YheE is a small protein from the Bacillaceae, and the binder being refined against it is a 126-residue nanobody.

Target sequence: MITHFQQKEIDRSIPDGKWSISFFHNKKRCTGYYHKNGDITWVNAPEDHEEDIKAIVHDLMLYHVYEDHDPNH

Starting nanobody: QVQLVESGGGLVQAGGSLRLSCAASGRTSSIRIMGWFRQAQGKEREFVATIASYTKITYYTNSVKGRFTISRDDATNTVYLQMNSLKPEDTAIYYCAADTSYELISVSDESRYDYWGQGTQVTVSS

Backbone model:
């Protein structure tokens, strides 16, 4: 569905928290902003399967942002 | 709206294995993550493992990594915890928990889980 998911926290001083996100869907780069409440603001939205893509993005953000998958930490 | 029922607990010798099950019923399509917590006598409840319903991404507390495996059967809305190489310190009541939220709160924070089972006892003898 998507590949090469990347996220970067923009500014920790923002009360709501905000991350830039990027990934590929059907060989096209999709980009946007993820908010702490789960809202997504697209810059380059996926052309189709948006609801399934959102579900994947929510899971990836939840497990990558707060749950470090490093086995030592 | 969501009901969780654990099963599979029991008495086992150290080094042994058990598999816990948690069957979800009701409005199960709203579940974002499911997980296991445990509470030993006289201690606070602690996080064990979690699995995301859609992507199946997993996360484990450090003390169980390599020994426990969480999995999900979508057809039956059931989550399993395979516990291998059990130790006496694994003795606890194991609770299944489920959450329907999109908010970015740590999966190990029990306050995000709105639905809980009644628990199943696991006792590991030395």
């Amino acid at each position: 569905m998507i590949t090469h998911f990347q996220q970067k926290e923009i500014d920790r001083s923002i009360p709501d928290g905000k991350w830039s996100i990027s990934f590929f869907h059907n060989k096209k780069r999709c980009t946007g902003y993820y908010h702490k409440n789960g809202d997504i603001t697209w810059v380059n939205a996926p052309e189709d399967h948006e609801e399934d893509i959102k579900a994947i993005v929510h899971d990836l953000m939840l497990y990558h942002v707060y749950e470090d998958h490093d086995p030592n930490h | 709206q969501v009901q969780l029922v654990e099963s599979g607990g029991g008495l086992v010798q150290a080094g042994g294995s058990l598999r816990l099950s948690c069957a979800a019923s009701g409005r199960t399509s709203s579940i974002r993550i499911m997980g296991w917590f445990r509470q030993a006598q006289g201690k606070e409840r602690e996080f064990v493992a979690t699995i995301a319903s859609y992507t199946k991404i997993t996360y484990y507390t450090n003390s169980v990594k390599g020994r426990f495996t969480i999995s999900r059967d979508d057809a039956t809305n059931t989550v399993y915890l395979q516990m291998n190489s059990l130790k006496p310190e694994d003795t606890a009541i194991y609770y299944c928990a489920a959450d329907t939220s999109y908010e970015l709160i740590s999966v190990s924070d029990e306050s995000r889980y709105d639905y809980w089972g009644q628990g199943t006892q696991v006792t590991v003898s030395s």

The site is a mostly helical stretch from Glu51 to Glu67, together with the strand residues Trp19, Tyr34 and Gly38 and the loop residues Lys36 and Asn37. All structures and binding changes here are a computational model's predictions, not laboratory observations.

Each trial alters the reference, meaning the best design so far. Substituted residues belong to the nanobody and their contact partners to the target. Numbering runs sequentially along each chain rather than following an antibody scheme.

## Trial 1: Tyr54→Ile

Tyr54, in CDR2, hydrogen-bonds to Asp52 and lies against Asp52, Ala55 and Ile56. With isoleucine there, predicted binding is unchanged, and the reference stays. Ile54 only grazes Ala55 and Asp59, so the tyrosine's contacts appear dispensable.

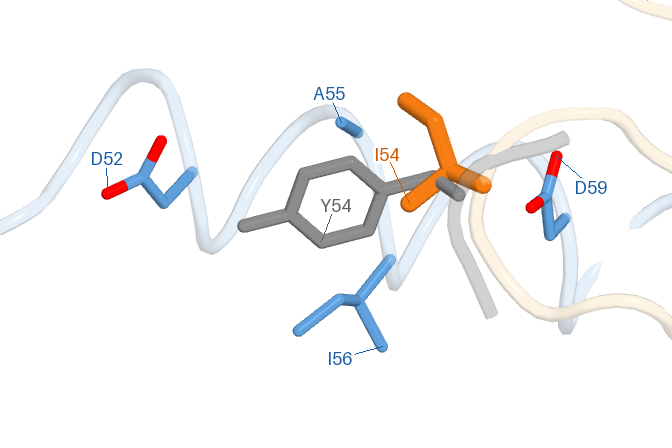
Tyr54→Ile beside Asp52, Ala55, Ile56 and Asp59, with the old side chain gray, the new one orange and target residues blue. Here and below, any dashes link polar atoms that lie close in one sampled model; a bond that most other predictions lack is treated as absent in the text.

## Trial 2: Ser108→Leu

Ser108, in CDR3, makes only glancing contact with Glu67. The leucine variant scores level with the reference and is not kept. Leu108 merely brushes Asp70, probably too peripheral a spot for added hydrophobic bulk to matter.

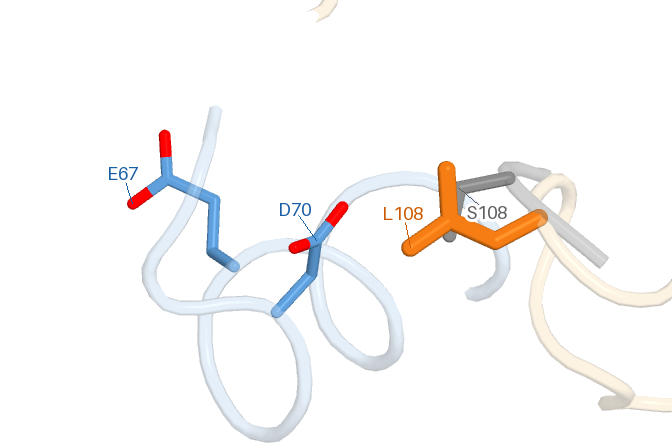
Ser108→Leu near target Glu67 and Asp70.

## Trial 3: Arg32→Phe and Thr58→Ile

Arg32, in CDR1, forms a salt bridge with Asp59, while Thr58, in CDR2, hardly reaches Tyr63. The pair is predicted to diminish binding and is dropped. No reliable pose emerges. Losing the salt bridge could be responsible, but the two effects cannot be separated.

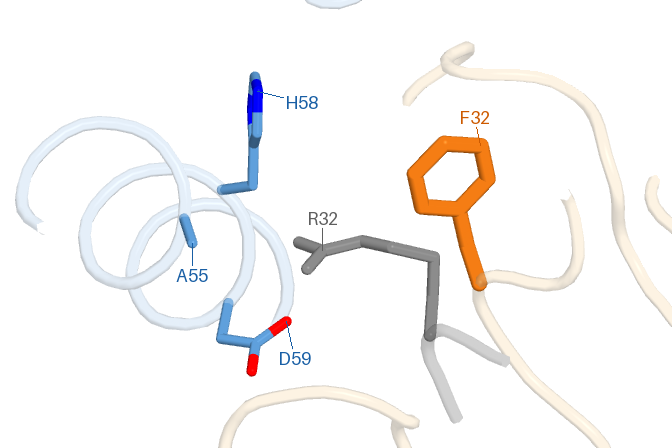
Arg32→Phe with target Ala55, His58 and Asp59.

## Trial 4: Tyr102→Ser and Ser106→Pro

In CDR3, Tyr102 rests on His58, and Ser106 contacts Tyr66 and hydrogen-bonds to Glu67. The modelled interaction holds steady, so the reference remains. Ser102 skims His58 and the region from Tyr34 to Gly38, while Pro106 keeps only the Tyr66 contact. Neither original side chain seems essential in this setting.

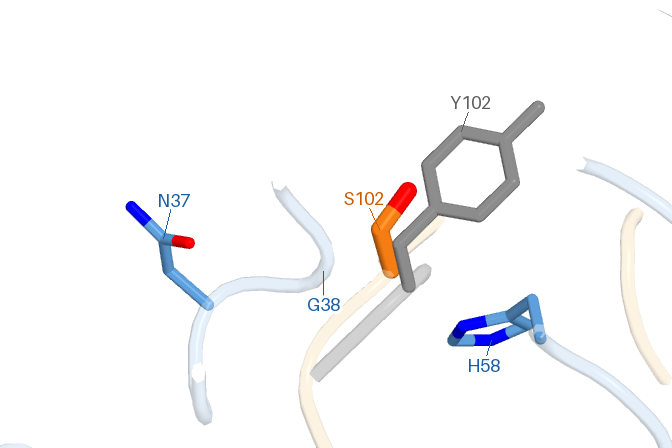
Tyr102→Ser with target Asn37, Gly38 and His58.

## Trial 5: Arg112→Lys

Arg112, in CDR3, leans on Leu62. Predicted binding is improved by lysine, and this variant becomes the reference. Lys112 keeps both the positive charge and the Leu62 contact, so the contacts leave the gain unexplained.

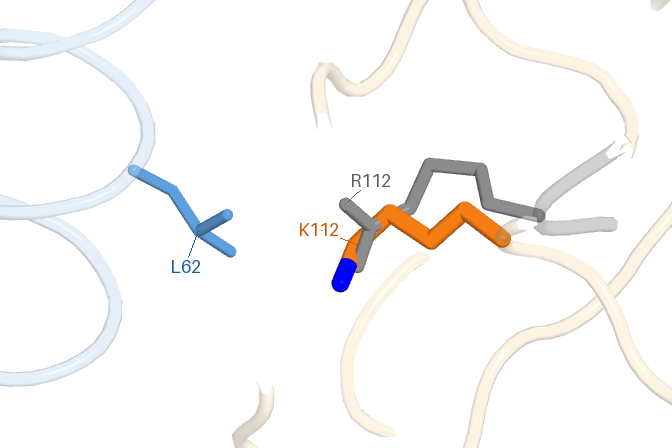
Arg112→Lys next to target Leu62.

## Trial 6: Arg32→Ile and Tyr102→Asp

Arg32 now contacts His58 and hydrogen-bonds to its backbone, besides pairing with Asp59. Tyr102 also lies on His58. The double variant scores below the reference and is discarded. Its pose is uncertain, but removing a positive charge and adding a negative one plausibly suits this acidic helix poorly.

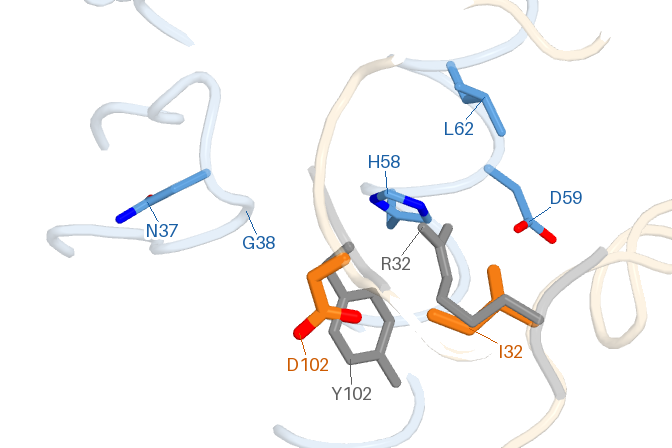
Arg32→Ile and Tyr102→Asp with target Asn37, Gly38, His58, Asp59 and Leu62.

## Trial 7: Ser106→Arg

Ser106 touches Tyr66 and hydrogen-bonds to Glu67. Arginine leaves predicted binding about the same and is not adopted. Arg106 lies on Tyr66 but makes no bond to Glu67, while the nanobody's Glu103 gains contact with Asn37. The new charge finds no partner here, which may be why it adds nothing.

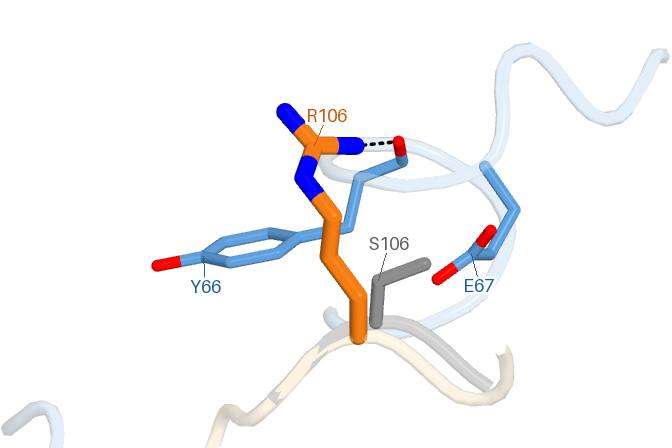
Ser106→Arg with target Tyr66 and Glu67.

## Trial 8: Leu104→Gln

Leu104, in CDR3, nestles among Trp19, Tyr34, Lys36, Met61, Leu62 and Tyr66, with its backbone hydrogen-bonded to Lys36 and Tyr66. With glutamine the modelled interaction gets weaker, so leucine stays. Gln104 gains a hydrogen bond to Tyr34 but loses Trp19 and Tyr66, and the nanobody's Ser106 also leaves Tyr66. A polar amide is probably a poor match for this largely hydrophobic pocket.

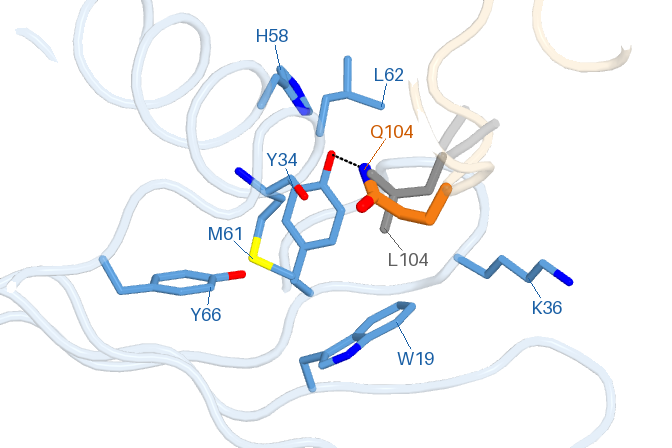
Leu104→Gln among target Trp19, Tyr34, Lys36, His58, Met61, Leu62 and Tyr66.

## Trial 9: Tyr59→Arg and Ser108→Trp

Tyr59, in CDR2, lies against Tyr63 and Glu67, and Ser108 just reaches Glu67. Predicted binding is essentially unchanged, and neither substitution is kept. Arg59 hydrogen-bonds to the Tyr63 backbone, and Trp108 spreads over Tyr66, Glu67 and His69 through Pro71. However, the nanobody's Ser106 and Val107 lose their hydrogen bonds to Glu67, so gains and losses may cancel.

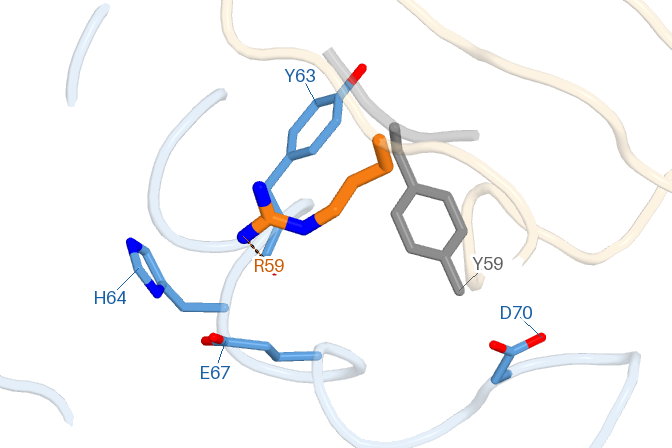
Tyr59→Arg with target Tyr63, His64, Glu67 and Asp70.

## Trial 10: Ile57→Pro

Ile57, in CDR2, sits against Asp59 and Tyr63. Proline is predicted to boost binding and joins Lys112 in the reference. Pro57 touches the same residues. Elsewhere on the nanobody, Glu103 reaches Asn37, Ser106 leaves Tyr66, and Arg32 loses its salt bridge to Asp59. These shifts offer no clear explanation, though proline may stiffen the loop in a useful shape.

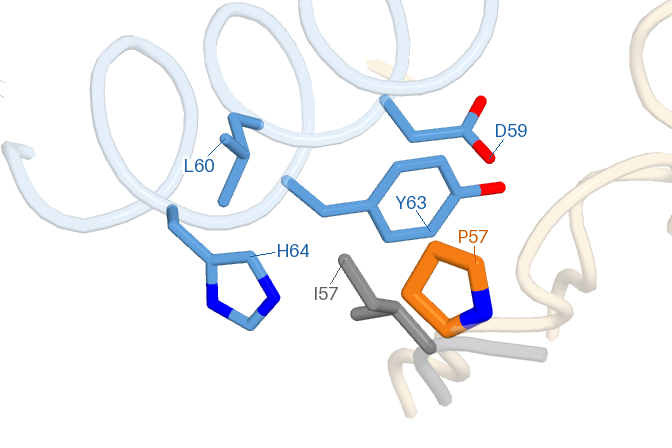
Ile57→Pro with target Asp59, Leu60, Tyr63 and His64.

## Trial 11: Ile33→Asn and Ser106→Arg

Ile33, in CDR1, contacts Leu62 and Tyr63, and Ser106 hydrogen-bonds to Glu67. The combination scores above the reference, and both substitutions are carried forward. Asn33 hydrogen-bonds to Tyr63. Arg106 lies along Tyr66, bonds to its backbone and now forms a salt bridge with Glu67, while the nanobody's Glu103 pairs with Lys36.

These polar links probably outweigh the packing that the nanobody's Val107 and Lys112 give up. Arg106 alone made no difference on an earlier reference, so any benefit from it may depend on Asn33 or Pro57.

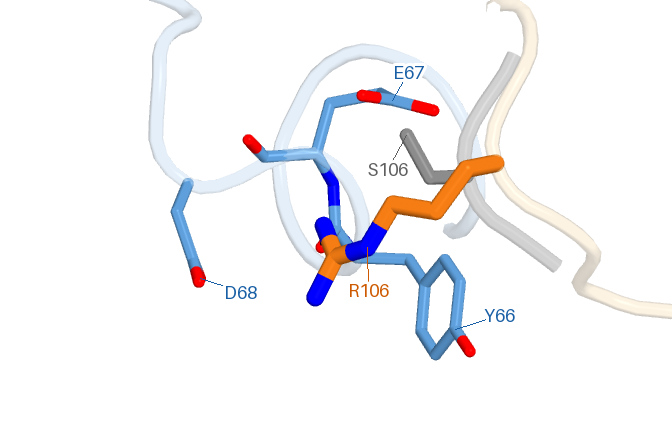
Ser106→Arg with target Tyr66, Glu67 and Asp68.

## Trial 12: Leu104→Ile

Leu104 fills the pocket bounded by Trp19, Tyr34, Met61, Leu62 and Tyr66, its backbone bonded to Lys36. Predicted binding is sharply reduced with isoleucine, which is rejected. Ile104 misses Leu62, and the nanobody's Glu103 loses its salt bridge to Lys36. The isomers are similarly hydrophobic, which points to shape: isoleucine branches closer to the backbone.

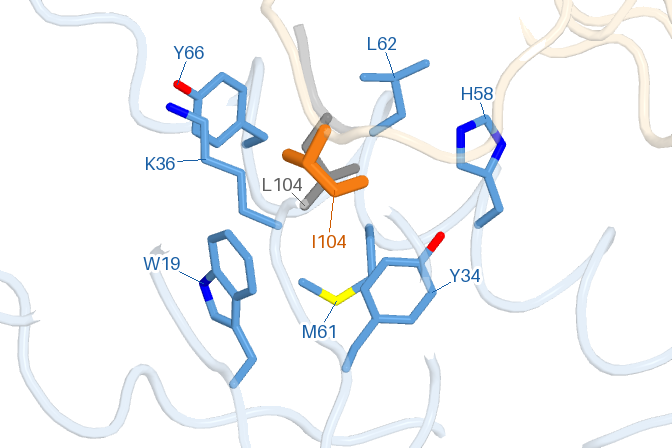
Leu104→Ile among target Trp19, Tyr34, Lys36, His58, Met61, Leu62 and Tyr66.

## Trial 13: Asn33→Ala and Tyr102→Pro

Asn33 hydrogen-bonds to Tyr63. Tyr102 now touches Gly38, Lys54 and His58, with a backbone hydrogen bond to Tyr34. The modelled interaction gets much weaker, and the reference stands. Ala33 scarcely meets Tyr63, and Pro102 is left with a backbone bond to His58. The nanobody's Thr50 and Ala52 also lose their hydrogen bonds to Tyr63. That unravelling may be the cause, though either substitution could contribute.

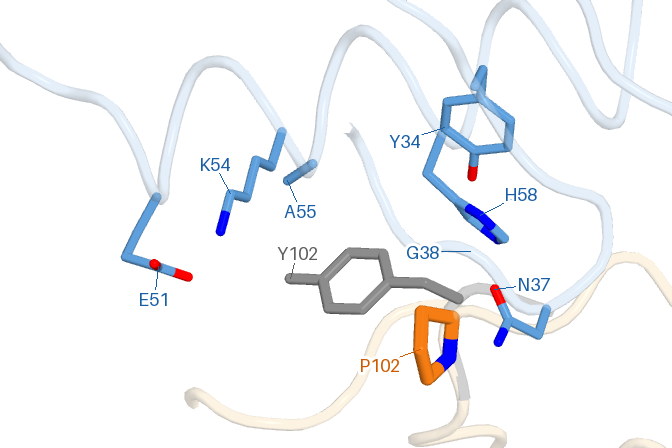
Tyr102→Pro with target Tyr34, Asn37, Gly38, Glu51, Lys54, Ala55 and His58.

## Trial 14: Arg106→Tyr

Arg106 engages Tyr66 and forms a salt bridge with Glu67. Tyrosine scores below the reference and is set aside. Tyr106 covers more surface, out to Pro71, and bonds to the His69 backbone. The salt bridge is gone, however, as are the bonds from the nanobody's Thr50 and Ala52 to Tyr63. Wider contact apparently cannot make up for them.

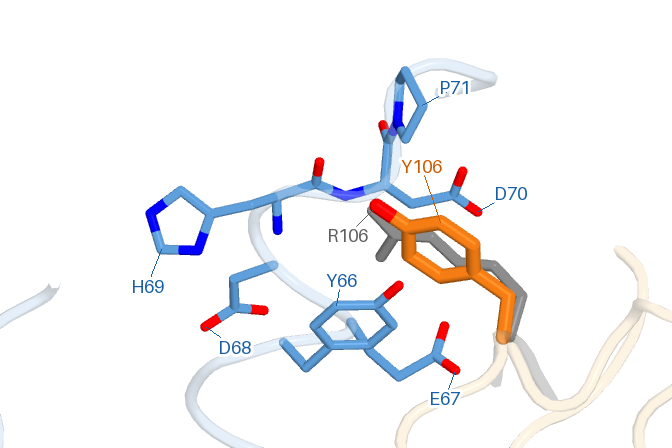
Arg106→Tyr beside the target stretch from Tyr66 to Pro71.

## Trial 15: Leu104→Thr

Leu104 reaches Trp19, Met61 and Leu62 as well as Tyr34, Lys36 and Tyr66. Threonine is predicted to diminish binding greatly, so leucine is retained. Thr104 still bonds to the Lys36 backbone but no longer touches Trp19, Met61 or Leu62. Short, polar and branched like isoleucine, it probably leaves the pocket underfilled.

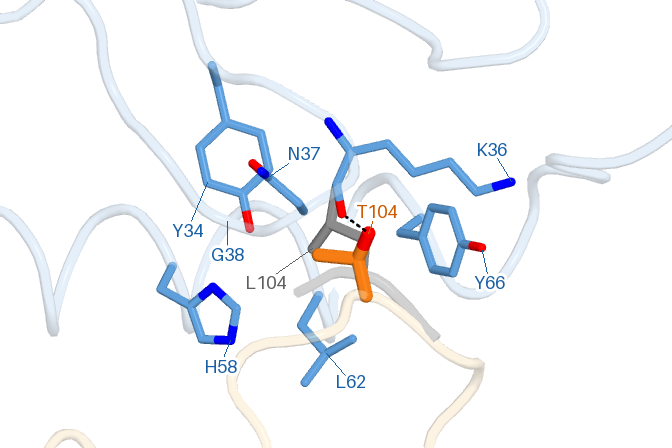
Leu104→Thr with target Tyr34, Lys36, Asn37, Gly38, His58, Leu62 and Tyr66.

## Trial 16: Glu103→Arg and Arg106→Ser

In CDR3, Glu103 pairs with Lys36 and touches Asn37, while Arg106 pairs with Glu67. Predicted binding is reduced, and the variant is dropped. Arg103 keeps only the Asn37 contact, and Ser106 hydrogen-bonds to Glu67 and His73. Both salt bridges vanish and a positive charge now sits near Lys36, any of which could account for the decline.

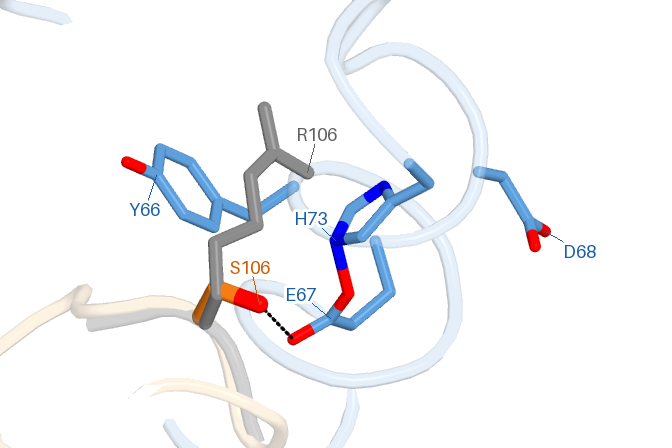
Arg106→Ser with target Tyr66, Glu67, Asp68 and His73.

## Trial 17: Lys112→Met

Lys112 by now only grazes Leu62. The methionine variant scores far below the reference and is not kept. Met112 grazes Leu62 too. The nanobody's Arg32 regains its salt bridge to Asp59, while its Thr50 loses the bond to Tyr63. Direct contacts do not explain so large a drop; the positive charge may support the loop's shape or complement the acidic target from a distance.

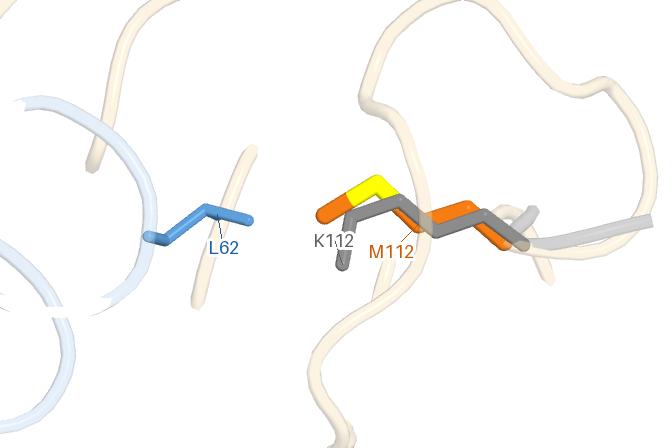
Lys112→Met next to target Leu62.

## Trial 18: Thr55→Val and Arg106→Ile

Thr55, in CDR2, touches Ile56 and hydrogen-bonds to Asp59 through both side chain and backbone. Arg106 holds Tyr66 and Glu67. Together the substitutions make the modelled interaction much weaker, and both are rejected. The complex cannot be placed with confidence. Each replaces a polar partner of a target carboxylate with hydrocarbon, a likely cost, although their shares are unknown.

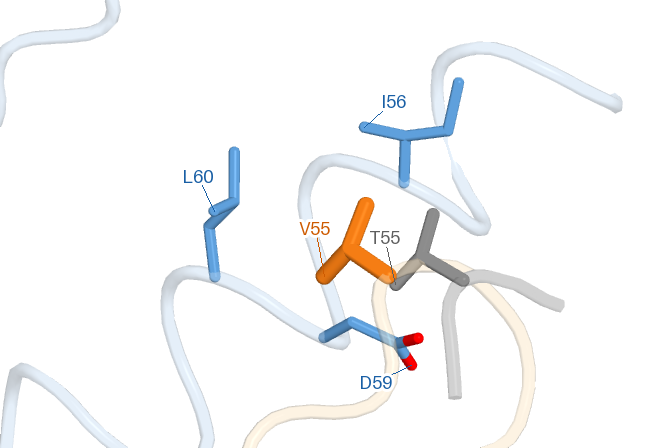
Thr55→Val with target Ile56, Asp59 and Leu60.

## Trial 19: Glu103→Ala and Arg106→Pro

Glu103 and Arg106 form salt bridges with Lys36 and Glu67, respectively. Predicted binding is greatly reduced, leaving the reference in place. Ala103 and Pro106 still touch Asn37 and Tyr66, but both bridges are lost, along with a backbone bond from the nanobody's Leu104 to Lys36. Pro106 was tolerated in trial 4, before these bridges formed, suggesting that the cost lies in dismantling them.

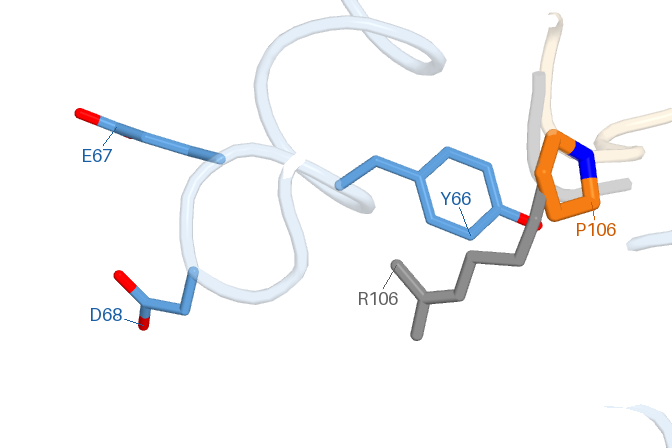
Arg106→Pro with target Tyr66, Glu67 and Asp68.

## The resulting design

The best design comes from trial 11 and carries Ile33→Asn, Ile57→Pro, Ser106→Arg and Arg112→Lys. It scores far above the starting nanobody, and its interface is predicted with confidence.

Final nanobody: QVQLVESGGGLVQAGGSLRLSCAASGRTSSIRNMGWFRQAQGKEREFVATIASYTKPTYYTNSVKGRFTISRDDATNTVYLQMNSLKPEDTAIYYCAADTSYELIRVSDESKYDYWGQGTQVTVSS

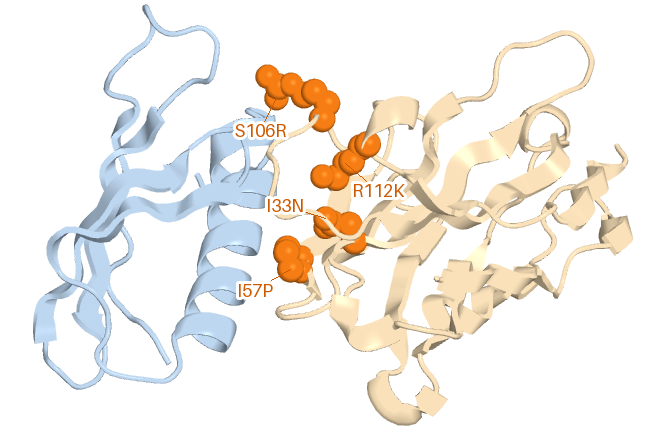
The final complex, with YheE pale blue, the nanobody pale orange and the substituted side chains as orange spheres.

## What YheE asks of a binder

The predictions favor leucine at nanobody position 104, in the pocket formed by the target's Trp19, Tyr34, Met61, Leu62 and Tyr66. On either side, they favor complementary charges: Glu103 facing the target's Lys36, and Arg106 facing its Glu67.

Along the helix, the preferred design surrounds the target's Tyr63 with hydrogen bonds from Asn33, Thr50 and the Ala52 backbone, and offers the Thr55 hydroxyl to the target's Asp59. Several of these roles are inferred only from contacts or paired substitutions. Proline at 57 and lysine at 112 each improve predicted binding as single changes, for reasons the contacts do not reveal, whereas positions 54 and 108 tolerate the alternatives tried.

The predictions argue against polar or β-branched residues at 104, against neutralizing Lys112, and against trading the nanobody's polar links to Lys36, Asp59, Tyr63 and Glu67 for hydrophobic groups or a broader contact area.